Side-chain swaps in a minibinder against MazF

An arginine on a target loop stood out at this site, because the starting binder met it with acidic side chains, an aromatic ring and its own backbone. The target was MazF, the toxin of the MazE/MazF toxin-antitoxin pair, and the binder was a helical miniprotein of 71 residues.

Target sequence: MGKFVKGDVVVVPFPFSDLSAAKRRPALVVATLTGDDVILCQITSKAITDNDALAISDSDFTSGGLRQDSNVRPNRIFTADSNIVLYRAGVLSPKKVQEVIAKIIQIISA

Starting design: SQHKDRERLGDKYFYLYFENKGILRNAKKAGDIEGAKKYARIMYYYLDEAKKYDDEALSYEYRELNRVLNQ

The predicted pose of the binder on its target:
């Protein structure tokens, strides 16, 4: 399994109900930690009313992409072992990544 | 297991689909209509293969590819 870096959009199994029904969900890598852990930020294509959510579209990707226009959720961050990553779907532009990180900082500094 | 191997095949085809999506996006930016159609056909094939291993509806993805192919 290769290393993942800030800006990578990865697909991970998300344990929603149990291991036999795990769903494949996109997430943004916002930090790489020692020991091959990553900090991930949830991505969803669902309509949301969350004031913290940041829209992403095709134009925000420097490579690859997602199935459809989506929202990054800076208030939905979690740490995971990078071994859970199934594949990298794309890479977000540095500008969009900085927008997400700035929002995360705003949230945790409030 | 054989079930997990099938799911990894689906992941492989989705990876290839997304890789070509980036290339198609670049063709569109360059105004390369025939290149965009070429990569849309490649993506269509990978999407057809990927959906054999995934239950999710892909109607949005197919609609977008058809839009490119019919321009």
């Amino acid at each position: 399994m290769g290393k993942f870096v800030k800006g990578d959009v990865v697909v991970v199994p998300f344990p929603f109900s149990d291991l036999s029904a795990a769903k494949r969900r996109p997430a943004l890598v916002v930090a790489t930690l020692t020991g091959d852990d990553v900090i991930l930020c949830q991505i969803t294509s669902k309509a949301i009313t969350d004031n913290d959510a940041l829209a992403i579209s095709d134009s925000d990707f420097t490579s690859g992409g997602l199935r459809q226009d989506s929202n990054v959720r800076p208030n939905r961050i979690f740490t995971a072992d990078s071994n859970i990553v199934l594949y990298r779907a794309g890479v977000l532009s540095p500008k969009k990544v900085q927008e997400v990180i700035a929002k995360i900082i705003q949230i945790i500094s409030a | 297991s054989q079930h997990k191997d099938r799911e990894r095949l689906g992941d492989k085809y989705f990876y290839l689909y997304f890789e070509n999506k980036g290339i198609l996006r670049n063709a569109k930016k360059a105004g390369d209509i025939e290149g965009a159609k070429k990569y849309a056909r490649i993506m269509y094939y990978y999407l057809d293969e990927a959906k054999k291993y995934d239950d999710e509806a892909l109607s949005y993805e197919y609609r977008e590819l058809n839009r490119v192919l019919n321009q």

All structures and binding effects here were computed and would need experiments to confirm them.

Round 1. On the matter of binder Arg8 to Ala and Arg25 to Ser, predicted binding suffered. Both sat in helix 1, where Arg8 had hydrogen-bonded to the backbone of target Leu86. Arg25 had lain against target Asp58 and Phe61, with a salt bridge to Asp58 and hydrogen bonds to the backbone of Phe61 and Gly64. The variant could not be placed reliably, probably because the short replacements fell short of these partners. The start remained the best design so far.

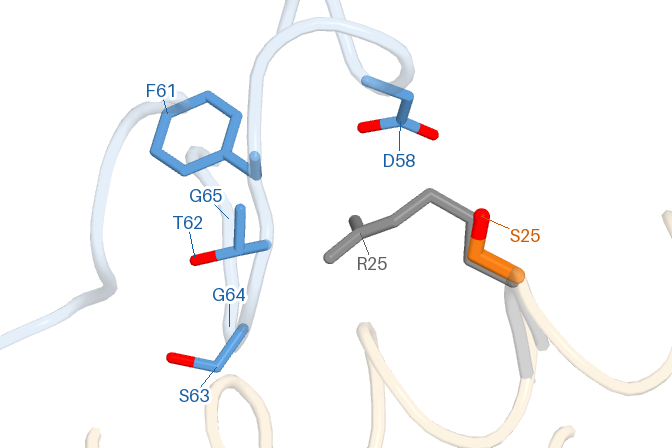
Binder Arg25 (gray) to Ser (orange), laid onto the earlier pose, with target residues including Asp58, Phe61 and Gly64 in blue. These views use one predicted model apiece and draw its polar contacts as dashes; the discussion ignores those that don't recur across predictions.

Round 2. Against the target, binder Phe14 to Trp made for a far better predicted binder. In helix 1, Phe14 had rested on target Tyr87, and Trp14 kept that contact while also reaching target Arg67. The larger ring plausibly covered more surface and offered the arginine an aromatic face. The swap was carried forward.

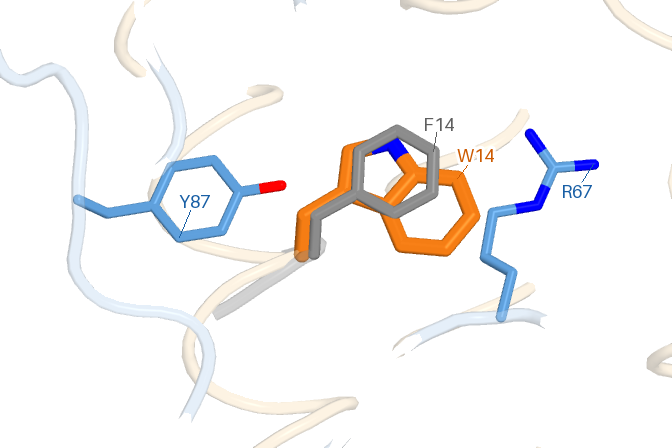
Binder Phe14 to Trp, with target Arg67 and Tyr87.

Round 3. With Glu7 to Gln and Glu34 to Lys, the binder was predicted to bind much like the best design so far. Glu7 had formed a salt bridge with target Arg24, whereas Gln7 simply lay against it. Binder position 34, in helix 2, made no lasting target contact with either charge. The bridge appeared dispensable, and neither swap was kept.

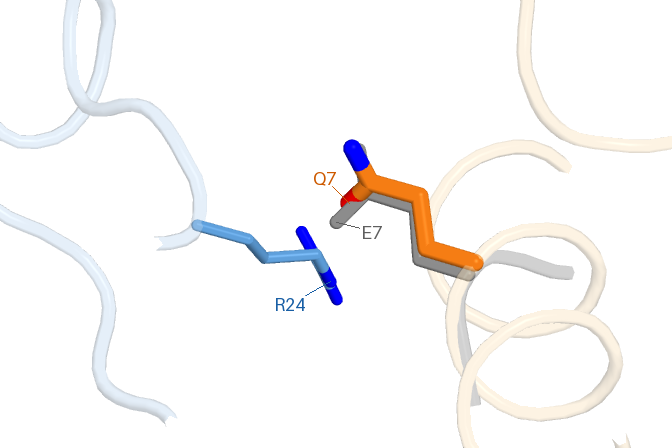
Binder Glu7 to Gln, with target Arg24.

Round 4. Under binder Trp14 to Gln and Arg25 to Leu, computed affinity went down sharply. The swaps removed the ring that had covered target Arg67 and Tyr87, along with the charged group that had engaged target Asp58 and the nearby backbone. No dependable complex emerged, and either loss could have been responsible. Both swaps were dropped.

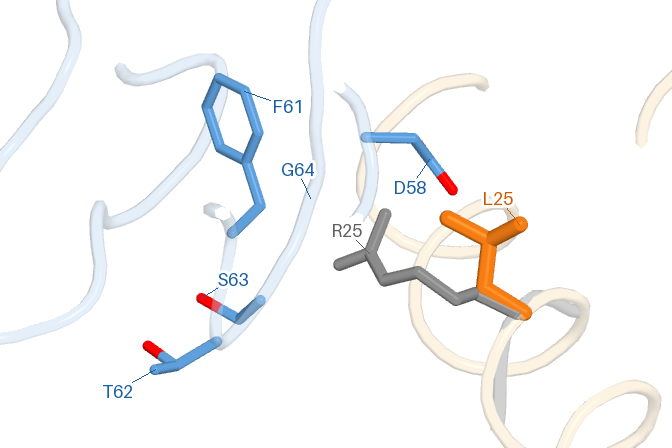
Binder Arg25 to Leu, laid onto the earlier pose, with target Asp58, Phe61 and Gly64.

Round 5. In silico, binder Glu7 to Gln and Gly22 to His greatly lowered affinity for the target. Gly22, in helix 1, had only grazed target Gly64, and the variant's placement was uncertain. Since Gln7 had been tolerated in round 3 despite losing the bridge to target Arg24, suspicion fell on the histidine, which may have crowded the target loop. Neither swap was retained.

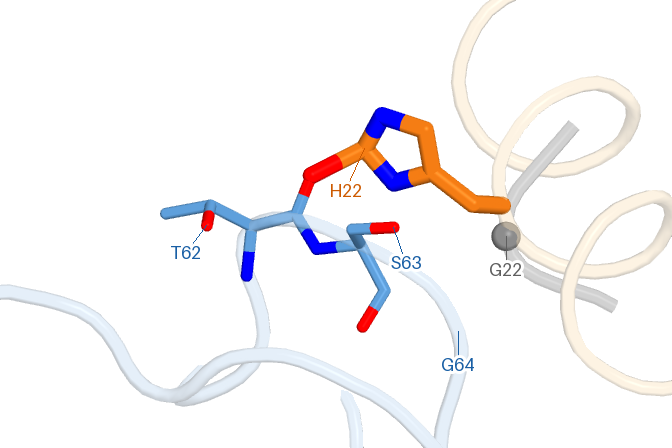
Binder Gly22 to His, with target Thr62, Ser63 and Gly64.

Round 6. The binder was altered by Glu7 to Met, and its modelled grip stayed about as it was. Methionine lay against target Arg24 in place of the salt bridge, again suggesting that this position needed no charge. The best design so far kept Glu7.

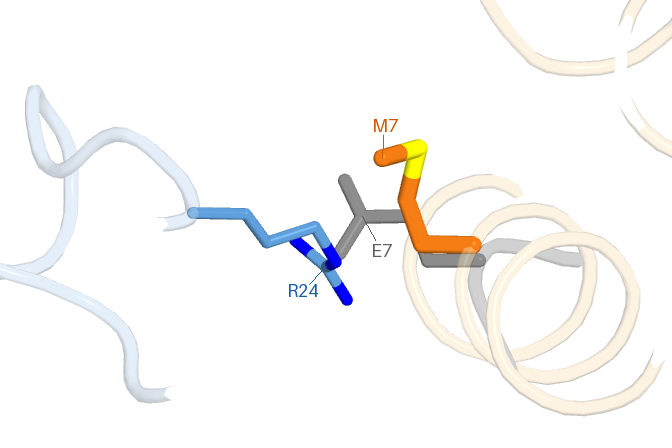
Binder Glu7 to Met, with target Arg24.

Round 7. As for binder Glu61 to Trp, predicted binding suffered badly. From helix 3, Glu61 had leaned on target Arg67 and formed a salt bridge with it. Tryptophan brought bulk without a negative charge, which may explain why no trustworthy pose was found. The swap was set aside.

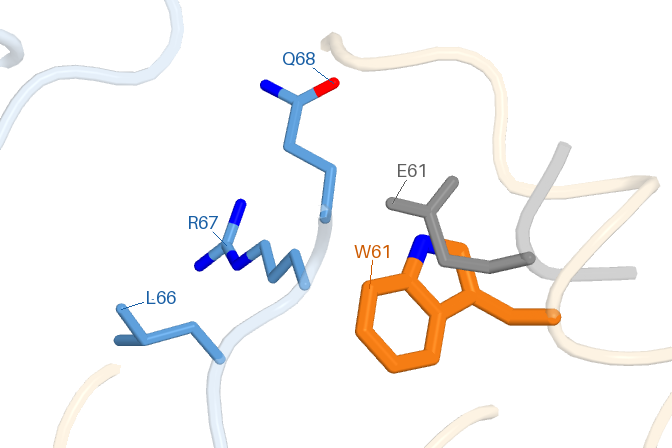
Binder Glu61 to Trp, with target Leu66, Arg67 and Gln68.

Round 8. Against the target, binder Glu61 to Tyr made for a far worse binder in the prediction. The complex was again poorly defined. Tyrosine's hydroxyl could in principle hydrogen-bond, but it apparently did not replace a carboxylate beside target Arg67. Glu61 stayed.

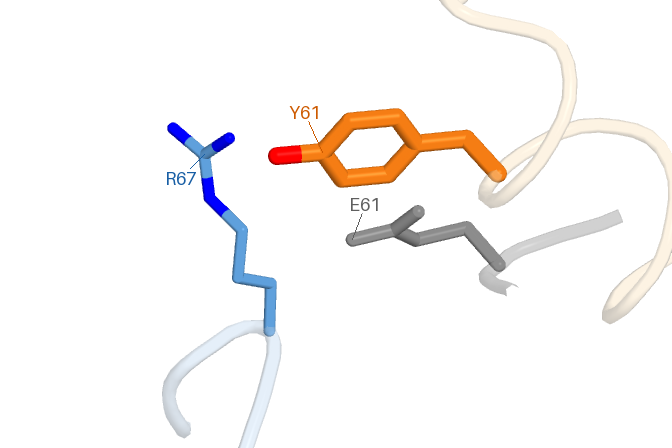
Binder Glu61 to Tyr, with target Arg67.

Round 9. With Trp14 to Val and Phe18 to Tyr, the binder was expected to bind far more loosely. Phe18, a helical turn from Trp14, had nestled among target Gly65, Leu66, Arg67, Tyr87 and Ala89. An added hydroxyl might have fitted poorly there, while valine was probably too small to span Arg67 and Tyr87. The variant had no reliable placement and the two effects could not be separated. Both swaps were discarded.

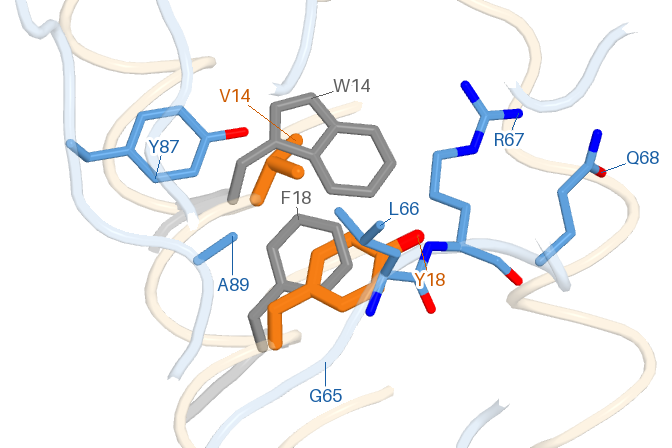
Binder Trp14 to Val and Phe18 to Tyr, laid onto the earlier pose, with target Gly65, Leu66, Arg67, Tyr87 and Ala89.

Round 10. Under binder Lys21 to Ile and Arg25 to Lys, predicted affinity fell steeply. Lys21, in helix 1, had donated a hydrogen bond to the backbone of target Leu66, which an isoleucine side chain could not do. Lys25 kept the charge but lacked the branched group that had joined target Asp58 and the adjoining backbone at once. Either change might have explained the unsettled pose, and neither was kept.

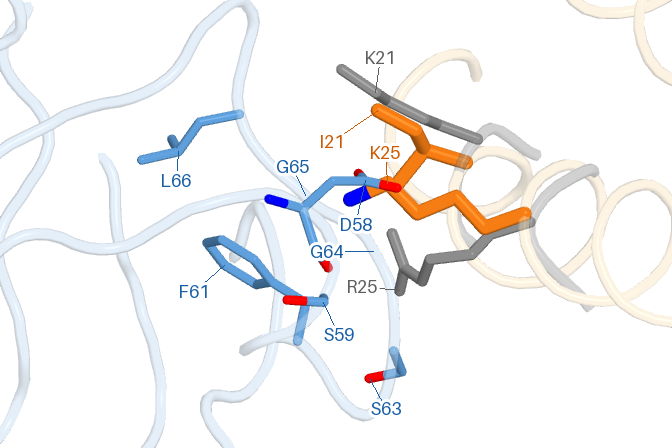
Binder Lys21 to Ile and Arg25 to Lys, laid onto the earlier pose, with target Asp58, Phe61, Gly64 and Leu66.

Round 11. In silico, binder Asp11 to Glu lowered affinity by a wide margin. From helix 1, Asp11 had formed a salt bridge with target Arg24 while touching strand residues Leu86 and Tyr87. Glutamate preserved the charge yet gave no convincing complex, suggesting that even one extra methylene was hard to accommodate. Asp11 stayed.

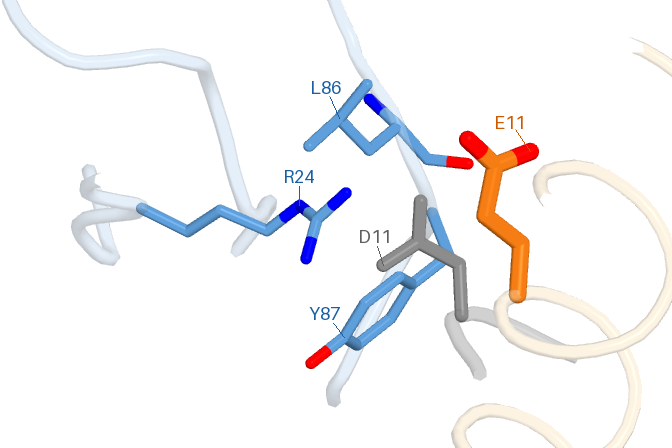
Binder Asp11 to Glu, with target Arg24, Leu86 and Tyr87.

Round 12. The binder was altered by Asp11 to Phe, and its computed grip was greatly loosened. A ring might have suited target Leu86 and Tyr87, but it added bulk and could not form the salt bridge with Arg24. The binding position was left in doubt, consistent with a preference for a short side chain. The swap was dropped.

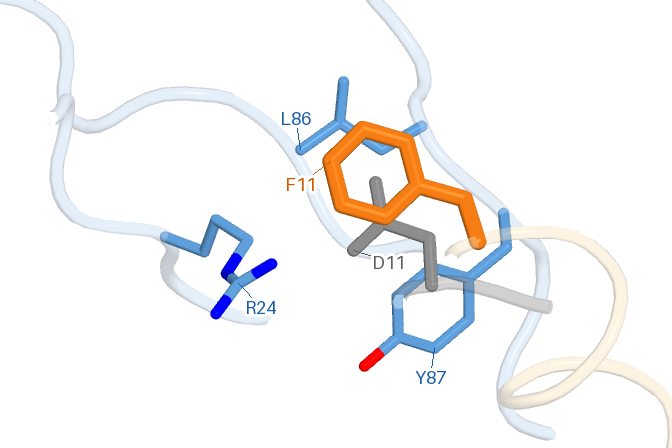
Binder Asp11 to Phe, with target Arg24, Leu86 and Tyr87.

Round 13. On the matter of binder Tyr15 to Arg and Asp54 to Ser, predicted binding improved. Arg15, in helix 1, rested on target Tyr87 as the tyrosine had, and loop position 54 had no persistent target contact before or after. Binder Ala57 lost its backbone hydrogen bond to target Arg67. These contacts did not explain the gain, and neither swap was tested alone. Both were carried forward alongside Trp14.

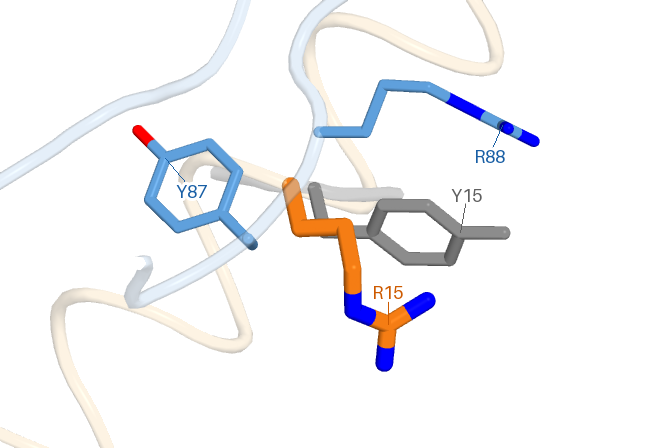
Binder Tyr15 to Arg, with target Tyr87 and Arg88.

Round 14. Against the target, binder Phe18 to His made for a far worse modelled binder. His18 still touched target Leu66, Arg67, Tyr87 and Ala89, and it hydrogen-bonded to the backbone of Gly65. Binder Tyr17 and Lys21 gained packing against target Arg67 and Leu66 respectively, and binder Arg25 gained a hydrogen bond to the backbone of target Asp58. The added contacts did not account for the decline; perhaps a smaller, polar ring was costly to bury here. Phe18 stayed.

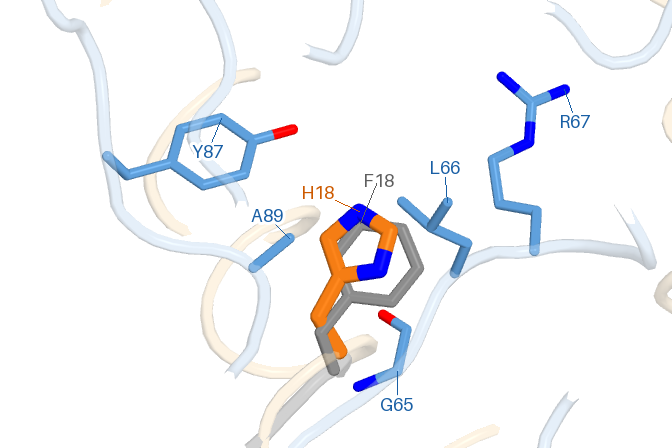
Binder Phe18 to His, with target Gly65, Leu66, Arg67, Tyr87 and Ala89.

Round 15. With Glu7 to Gln and Asp11 to Asn, the binder was predicted to bind more loosely. Neither position retained its salt bridge to target Arg24. Gln7 merely brushed target Ser20, Ala21 and Arg24, while Asn11 hydrogen-bonded to Arg24 and touched Tyr87 but no longer Leu86. At target Arg67, binder Ala57 regained its hydrogen bond and binder Glu61 lost its packing. Given the earlier tolerance at position 7, the likelier cause was neutralizing position 11, or both acids together. Neither swap was kept.

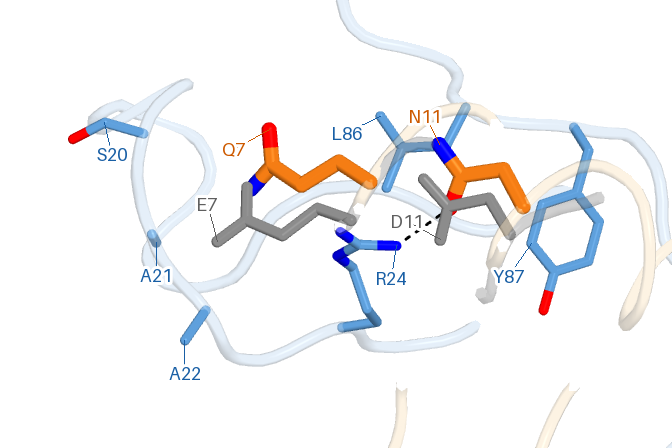
Binder Glu7 to Gln and Asp11 to Asn, with target Ser20, Ala21, Arg24, Leu86 and Tyr87.

Round 16. Under binder Glu7 to Met and Gly10 to Leu, computed affinity went up. Met7 gave up the bridge to target Arg24 and settled against target Ala22. Binder position 10 made no lasting target contact either way, and binder Glu61 lost its packing on target Arg67 but kept the salt bridge. Met7 alone had changed little on an earlier design, so leucine may have steadied helix 1 by replacing a flexible glycine, or the swaps may have acted together. Both were kept.

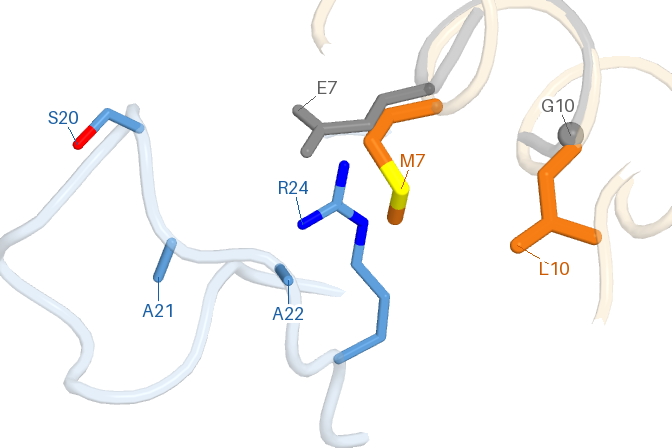
Binder Glu7 to Met and Gly10 to Leu, with target Ser20, Ala21, Ala22 and Arg24.

The best design overall came from round 16 and carried Met7, Leu10, Trp14, Arg15 and Ser54. It was predicted to bind far better than the start, with a confidently modelled interface.

Final design: SQHKDRMRLLDKYWRLYFENKGILRNAKKAGDIEGAKKYARIMYYYLDEAKKYSDEALSYEYRELNRVLNQ

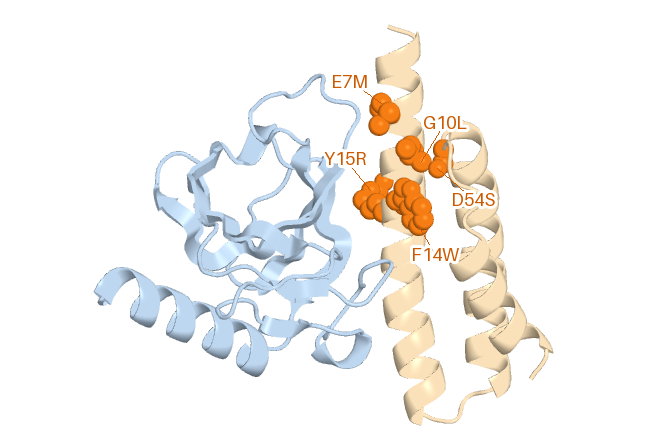
The whole final complex, with the target pale blue, the binder pale orange and side chains that differ from the start as orange spheres.

The predictions favored an interface carried mainly by binder helix 1, with a broad aromatic ring at position 14 across target Arg67 and Tyr87, and a nonpolar ring at 18 between the target's loop and strand. Around this core they favored a short acid at binder position 11 for target Arg24 and glutamate at 61 for target Arg67. They also supported keeping binder Arg25 for target Asp58 and its neighboring backbone, binder Lys21 for the backbone of target Leu66, and the small binder Gly22, although these were only changed in pairs. Binder position 7 tolerated uncharged side chains, and the pairs Met7 with Leu10 and Arg15 with Ser54 were each favored. The changes to avoid were a larger side chain at 11, histidine at 18, tryptophan or tyrosine at 61 and, less certainly, a neutral residue at 11, a small one at 14, bulk at 22 or the loss of arginine at 25.